# Designing a nanobody against the copper chaperone CopZ

A phenylalanine lies on a strand of CopZ, a copper chaperone from Bacillota, with a leucine beside it and polar side chains all around. That patch was the site for the nanobody (VHH) we will follow. Every structure and binding outcome here was predicted by computer, and none was measured.

The target sequence: MTKKLNVAGMSCSHCEKAVKSALNELEGVLFTEVYLNEKTVIVEYDEDTVTEKVLAEVIYDAGYEVV

The starting nanobody: EVQLQASGGGLVQAGGSLRLSCAASGRTEDIYVMAWFRQAPGKEREFVTAILWSNGLASYTDSVKGRFTISRDNAKNTVYLEMNSLKPEDTAVYYCATVPKPSGGNLYRDGAYDYWGQGTQVTVSS

Predicted starting complex, target first:
Amino acid sequence: MTKKLNVAGMSCSHCEKAVKSALNELEGVLFTEVYLNEKTVIVEYDEDTVTEKVLAEVIYDAGYEVV
Amino acid sequence: EVQLQASGGGLVQAGGSLRLSCAASGRTEDIYVMAWFRQAPGKEREFVTAILWSNGLASYTDSVKGRFTISRDNAKNTVYLEMNSLKPEDTAVYYCATVPKPSGGNLYRDGAYDYWGQGTQVTVSS
């Protein structure tokens, strides 16, 4: 399942790496890509293993907001 | 069963470009994702990039993002890797890989992939 998330607070490449690393460590997340200019994160994940709520929680825990 | 054939490698000077191809044959209706990995001498095989077959969404390792572009041609069952601004540290054997369905693990691990090509050598001289 592919999901596009709008994420506030990402301003640099370190932010991109932090978000990608946090999401890619989750079981059920297959891969992640971040687009800083659009303030978006695209996630390919197994919806039977991980939920959109958990994706959002991981982003919040990393210090950013899903809007 | 899927067979993969990688090609397009060669010797290039730093700052140069190469285009790699990976052609799939056999049960190509089972392709979920195509990926490129690379292995430099004395190092572990590492993820470079992958593309989802259905929608073309791609992901890149940090060291190649902005320099490499993966694309796919579903009609030819082929993926391409456009490598620009090549550096000596890009020197490696480049392998393409695929898997027919996800195991639930992330696609950055070489263990996520069932079928592998023989590889193509890329050498970047300084």

Numbering runs sequentially along each chain, without an antibody numbering scheme. At the start, the nanobody's CDR2 and CDR3 loops met over target Phe31 and Leu30, while its framework Lys65 paired with target Glu16 and Glu33. All mutations were in the nanobody, and each mutant was built on and compared with the best design so far, the incumbent.

## 1. N55Q+N106Y

Asn55 in CDR2 hydrogen-bonded to target Thr2, and Asn106 in CDR3 lay against target Leu30. The mutant's predicted affinity came out behind the starting design's. It could not be placed reliably on CopZ, so contacts offered no explanation, and either enlargement may have been responsible.

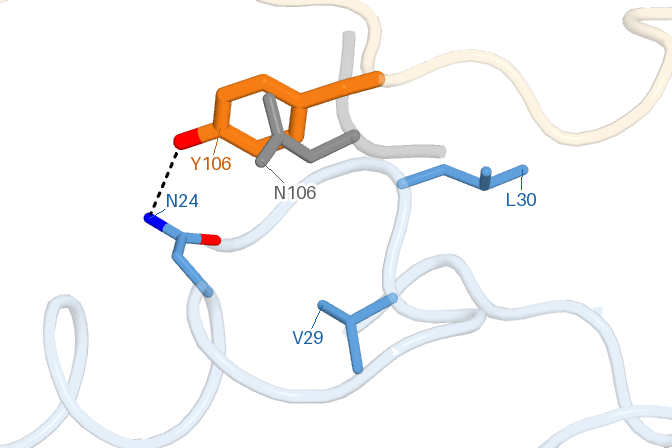
N106Y near target Asn24, Val29 and Leu30, with the old side chain in gray, the new one in orange and target residues in blue. Each close-up shows one of several predicted models, with close polar atoms joined by dashes; a bond that most other predictions lack is treated as absent in the text.

## 2. L57Y

Leu57 in CDR2 rested on target Phe31 and Ile42. The mutant showed improved predicted binding and became the incumbent. Tyrosine gave up Phe31, kept Ile42 and reached Thr2, while framework Lys65 settled against target Glu16. The broad ring probably covered this stretch of sheet better.

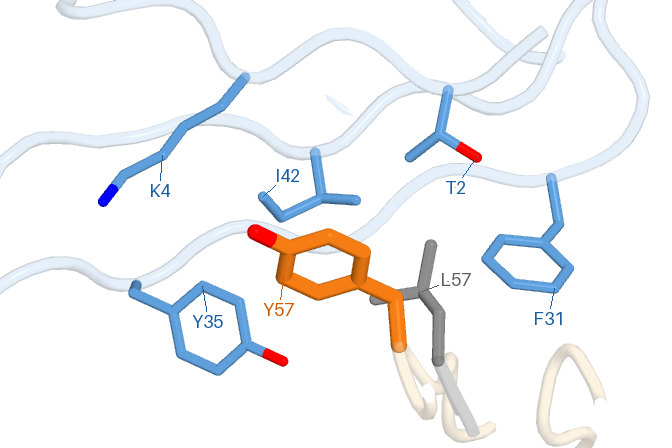
L57Y among target Thr2, Phe31 and Ile42.

## 3. S59R+G105M

Ser59 in CDR2 touched target Phe31 and hydrogen-bonded to the backbone of Thr32; Gly105 in CDR3 only grazed Leu30. Computed binding deteriorated sharply. No trustworthy arrangement emerged. Long side chains might have crowded either position, but their effects could not be separated.

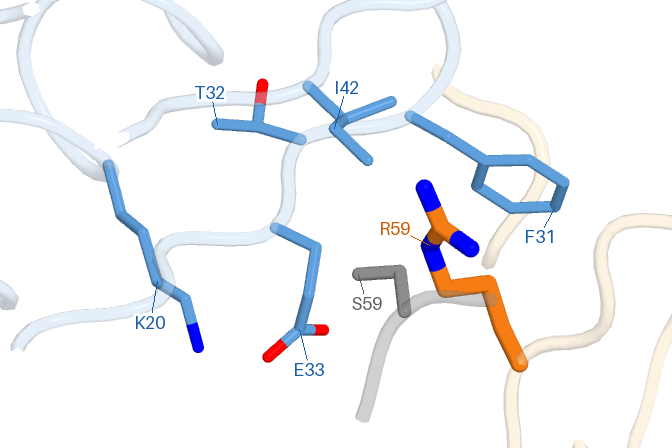
S59R beside target Phe31, Thr32 and Glu33.

## 4. L107M

Leu107 in CDR3 nestled against target Leu30 and Phe31, with a backbone-to-backbone hydrogen bond to Leu30. Here the prediction was that binding went down. Methionine kept all of this, so the contacts left the loss unexplained. Perhaps compact, branched leucine fitted more snugly.

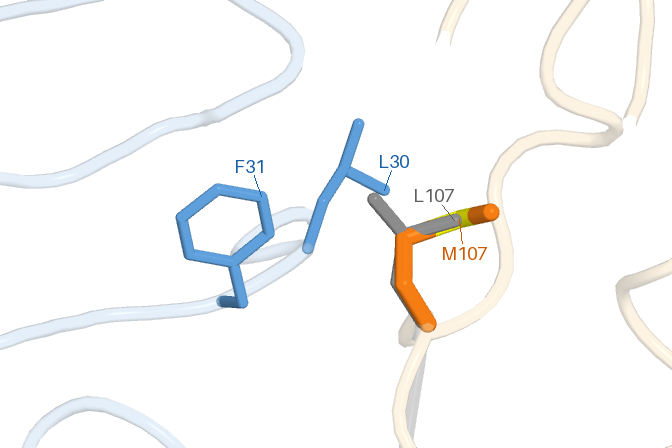
L107M against target Leu30 and Phe31.

## 5. A58Q+L107Y

Ala58 in CDR2 brushed target Phe31, Glu33 and Tyr35, while Leu107 sat against Leu30 and Phe31. Against the incumbent, the mutant lost heavily on predicted affinity. Its position on the target was uncertain, and this pair alone could not tell us which mutation mattered.

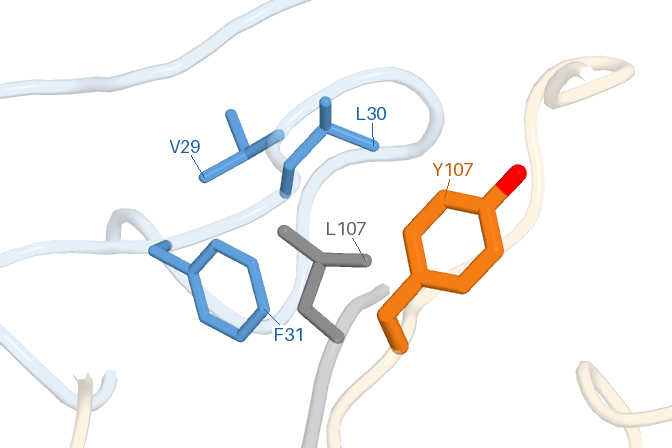
L107Y near target Val29, Leu30 and Phe31.

## 6. L52H+S59V

Leu52 in CDR2 bridged target Phe31 and Glu44, and Ser59 bonded to the backbone of Thr32. With these mutations in, expected affinity was much lower. The model found no dependable complex. Valine lacks serine's hydroxyl and histidine is more polar than leucine, so either could have disturbed the fit around Phe31.

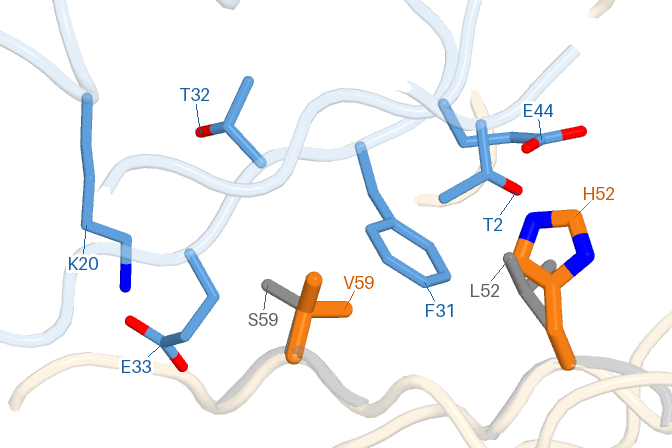
L52H+S59V laid onto the earlier design's pose, near target Phe31, Thr32 and Glu44.

## 7. A58V+G104D

Both old residues were peripheral: Ala58 skimmed target Phe31, Glu33 and Tyr35, and Gly104 in CDR3 skimmed Leu30. Modelled affinity came out behind the incumbent's. Valine added no firm contact, aspartate landed near target Asp46, and nanobody Lys65 lost its close fit with Glu16. Repulsion between the aspartates was a plausible, though unisolated, cause.

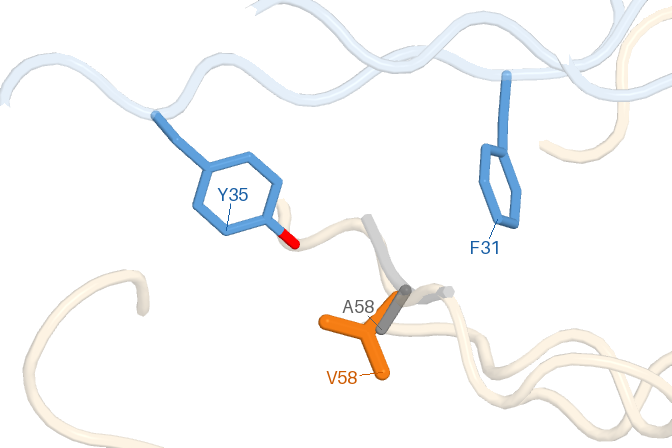
A58V beside target Phe31 and Tyr35.

## 8. Y108F

Tyr108 in CDR3 lay against target Asn24 and Phe31, hydrogen-bonding to Asn24 and the backbone of Thr32. The mutant showed reduced predicted binding. Phenylalanine preserved the packing but lost the hydrogen bonds. Since only a hydroxyl had been removed, that group very likely helped anchor the ring.

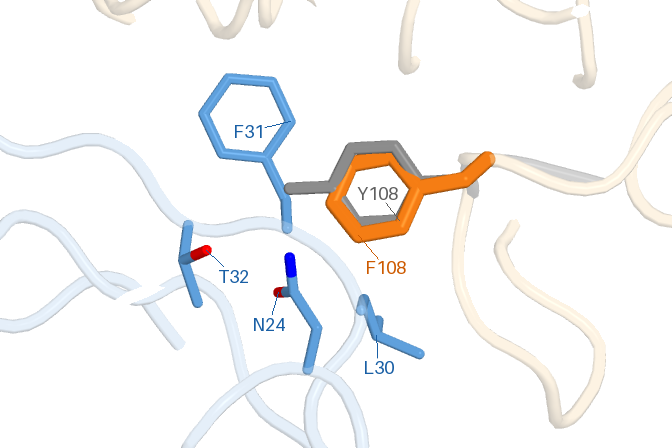
Y108F among target Asn24, Phe31 and Thr32.

## 9. L107Y

This time Leu107, the neighbor of target Leu30 and Phe31, was changed alone. Predicted binding deteriorated greatly, and no reliable placement was found. Tyrosine was therefore enough for a loss like that of mutant 5. Together with the methionine result, this suggested a space closely matched to leucine's shape.

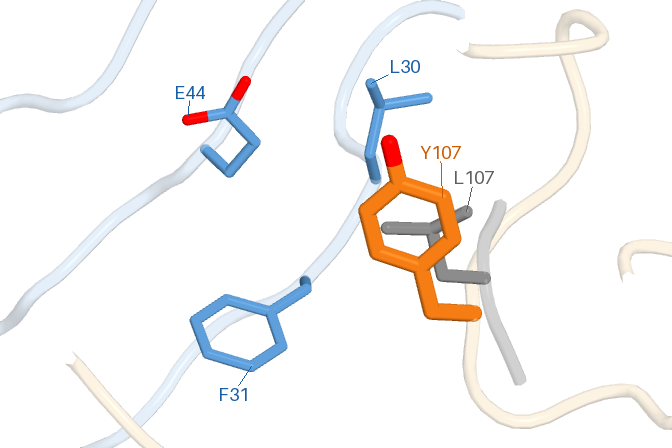
L107Y with target Leu30, Phe31 and Glu44.

## 10. P102F+Y108H

Pro102 in CDR3 touched target Leu30, and Tyr108 linked Asn24, Phe31 and Thr32. The computed verdict was that binding went down. Phenylalanine still met Leu30, but histidine merely brushed Asn24, Leu30 and Thr32. The shorter ring probably could not reach tyrosine's bonding partners, although P102F may also have contributed.

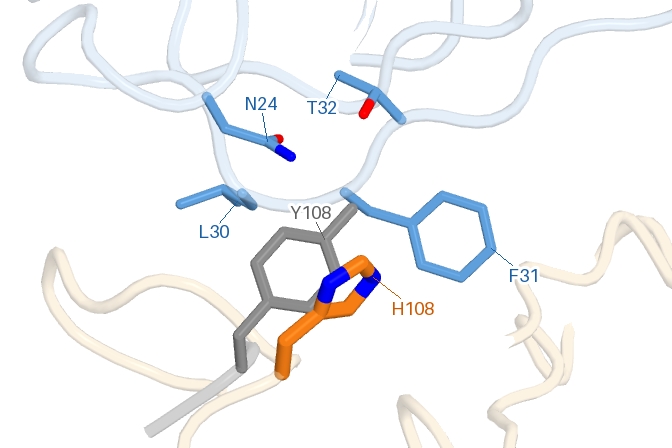
Y108H near target Asn24, Leu30 and Thr32.

## 11. S59Y

Ser59, next to target Phe31 and bonded to the backbone of Thr32, was now changed by itself. The mutant lost to the incumbent on predicted affinity.

Tyrosine spread across target Phe31, Thr32, Glu33 and Ile42, and nanobody Phe47 also reached Phe31. But the hydrogen bond vanished, and nanobody Leu52 and Lys65 eased away from Phe31 and Glu16, respectively. Wider contact apparently could not replace a small, well-placed hydroxyl, which arginine and valine had also lacked.

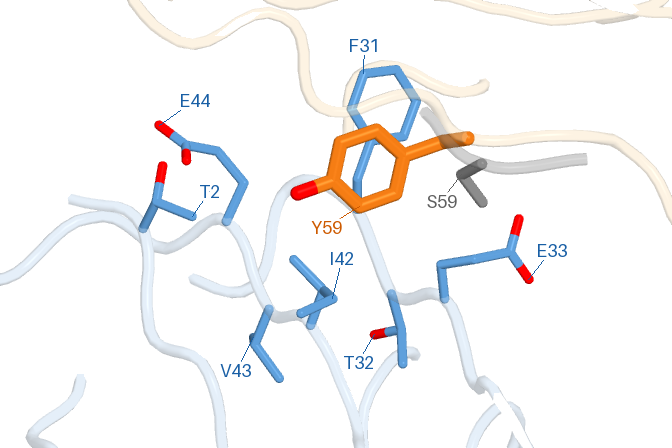
Target Phe31, Thr32, Glu33 and Ile42 around S59Y.

## 12. P102M+S103P

In CDR3, Pro102 rested on target Leu30, while Ser103 had no consistent partner. Once these mutations were in, expected affinity was higher, and the mutant became the incumbent, carrying L57Y with it.

Methionine kept Leu30 and extended to target Asp46, and the new proline also met Leu30. Shifting the proline along may have kept the loop stiff while covering more of that leucine. The credit belonged to the pair.

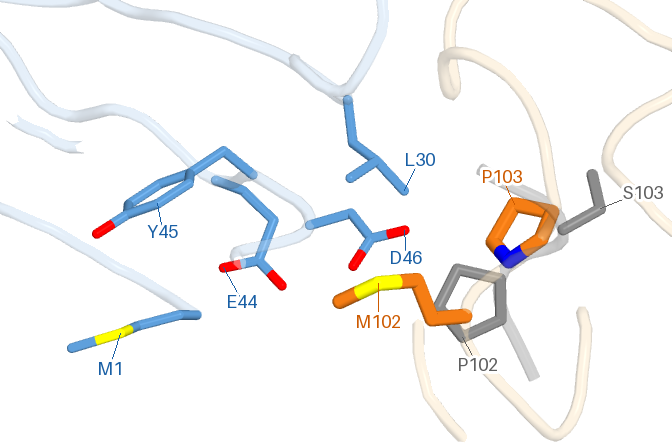
P102M+S103P near target Leu30 and Asp46.

## 13. N55E+M102R

Asn55 hydrogen-bonded to target Thr2, and Met102 spanned Leu30 and Asp46. The mutant's predicted affinity fell behind the new incumbent's.

Yet glutamate kept the bond to Thr2 and pressed closer. Arginine retained methionine's contacts, bonded to the backbone of target Tyr45, and formed salt bridges with Asp46 and Glu47. Nanobody Ala50 did lose a contact with Phe31, but the contacts did not readily explain the result. Stripping water from the new charges may have cost more than they returned.

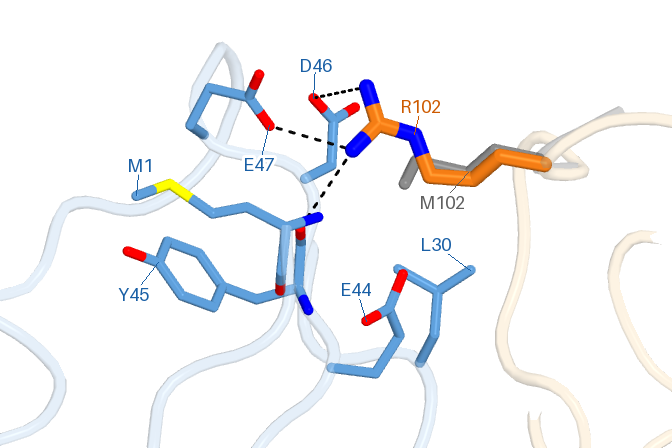
M102R near target Tyr45, Asp46 and Glu47.

## 14. Y32R+L52V

Tyr32 in CDR1 leaned on target Glu44 and hydrogen-bonded to it, while Leu52 touched Phe31 and Glu44. The mutant showed greatly reduced predicted binding.

Arginine only grazed target Asp46, and valine met Leu30 and Phe31, so neither held Glu44. Nanobody Val33 gained Phe31, but the hydrogen bonds from nanobody Asn55, Ser59 and Tyr60 disappeared. This suggested that the whole binder had shifted.

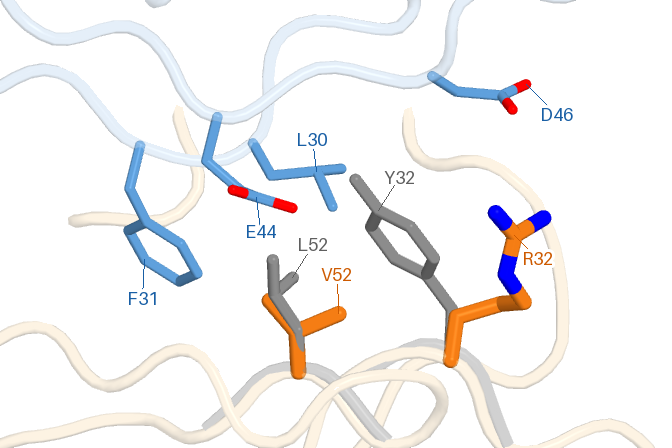
Y32R+L52V near target Phe31, Glu44 and Asp46, with the old binder laid onto the new pose.

## 15. A50P+Y108V

Ala50 in CDR2 touched target Phe31, as did Tyr108, which also bonded to Asn24 and Thr32. Modelled binding deteriorated relative to the incumbent.

Proline kept Phe31, but valine made no lasting contact. Nanobody Asn106 gained hydrogen bonds to the backbone of target Val29 and Leu30, and nanobody Tyr32 met Leu30. These apparently did not make up for losing Tyr108, though the proline's share was unknown.

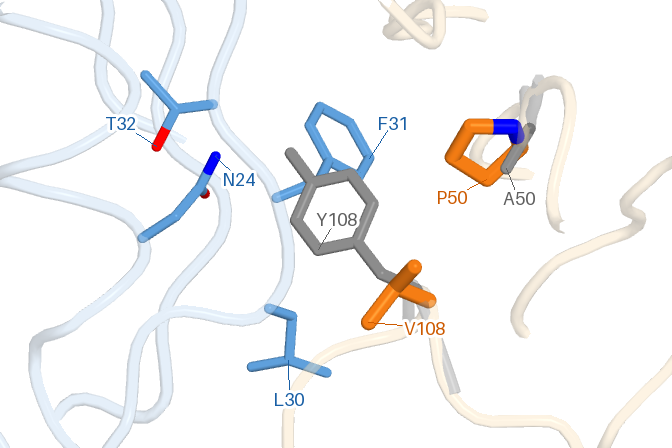
A50P+Y108V near target Asn24, Phe31 and Thr32.

## 16. Y57L+M102P

Tyr57 covered target Thr2 and Ile42, and Met102 covered Leu30 and Asp46. Restoring the original residues left only S103P. The prediction was that binding went far down.

Leucine touched just Thr2, proline hardly reached Leu30, and nanobody Ala50 lost Phe31. Pro103 evidently could not sustain the gains alone, though the two reversions were not separated.

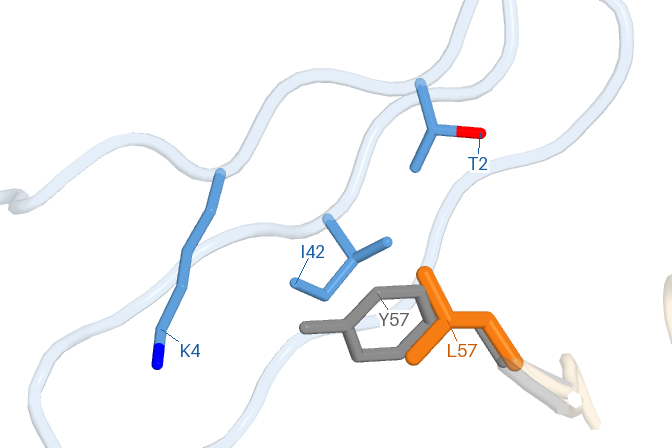
Y57L beside target Thr2, Lys4 and Ile42.

## 17. Y32W

Tyr32, hydrogen-bonded to target Glu44 and resting against it, was changed alone. The mutant lost to the incumbent on predicted affinity by a wide margin. Tryptophan touched target Leu30 and Glu44 but made no hydrogen bond, and nanobody Pro103 came off Leu30. As with arginine, the missing bond to Glu44 was a likely factor, and the bulkier ring may also have nudged CDR3.

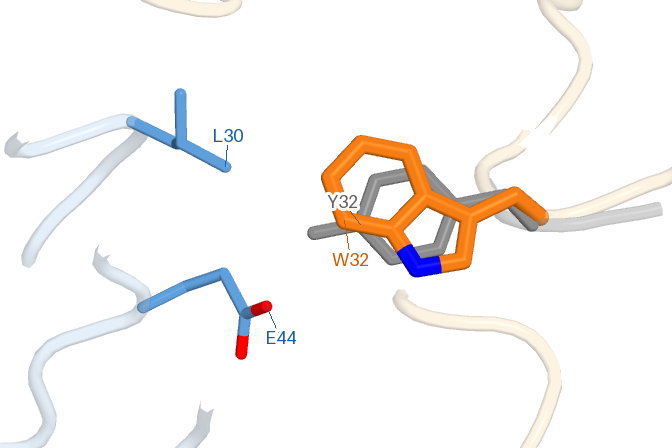
Y32W near target Leu30 and Glu44.

## What CopZ asked of a binder

The best design was mutant 12, carrying L57Y+P102M+S103P. It was predicted to bind far better than the start, although confidence in its interface was only moderate.

Its sequence: EVQLQASGGGLVQAGGSLRLSCAASGRTEDIYVMAWFRQAPGKEREFVTAILWSNGYASYTDSVKGRFTISRDNAKNTVYLEMNSLKPEDTAVYYCATVPKMPGGNLYRDGAYDYWGQGTQVTVSS

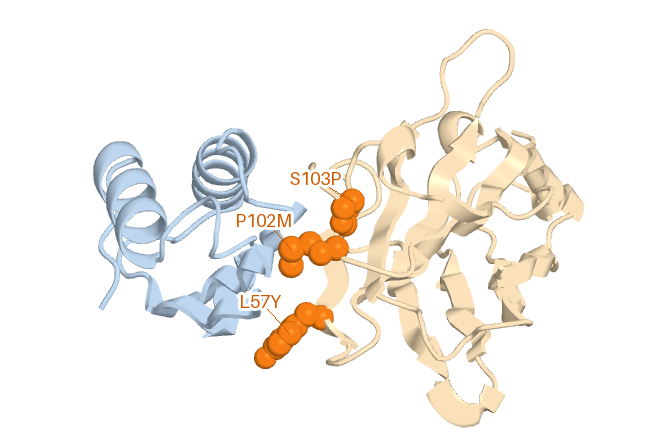
The final complex, with CopZ in pale blue, the nanobody in pale orange and the side chains that differ from the start as orange spheres.

The predictions favored well-fitted, mostly nonpolar cover for target Leu30 and Phe31. Nanobody Ala50, Leu52 and Leu107 surrounded the phenylalanine, Met102 and Pro103 joined Leu107 on the leucine, and Tyr57 extended the cover to target Thr2 and Ile42.

Around that core, they favored precisely placed hydroxyls: nanobody Tyr32 for target Glu44, Ser59 for the backbone of Thr32, and Tyr108 for Asn24 and that same backbone. Framework Asp62 and Lys65, which were never varied, formed salt bridges with the target, the former to Lys20 and the latter to Glu16 and Glu33.

They argued against removing those hydroxyls, putting large rings at nanobody positions 59 or 107 and, more tentatively, placing an acid near target Asp46. Extra contacts, even salt bridges, did not guarantee better predicted binding.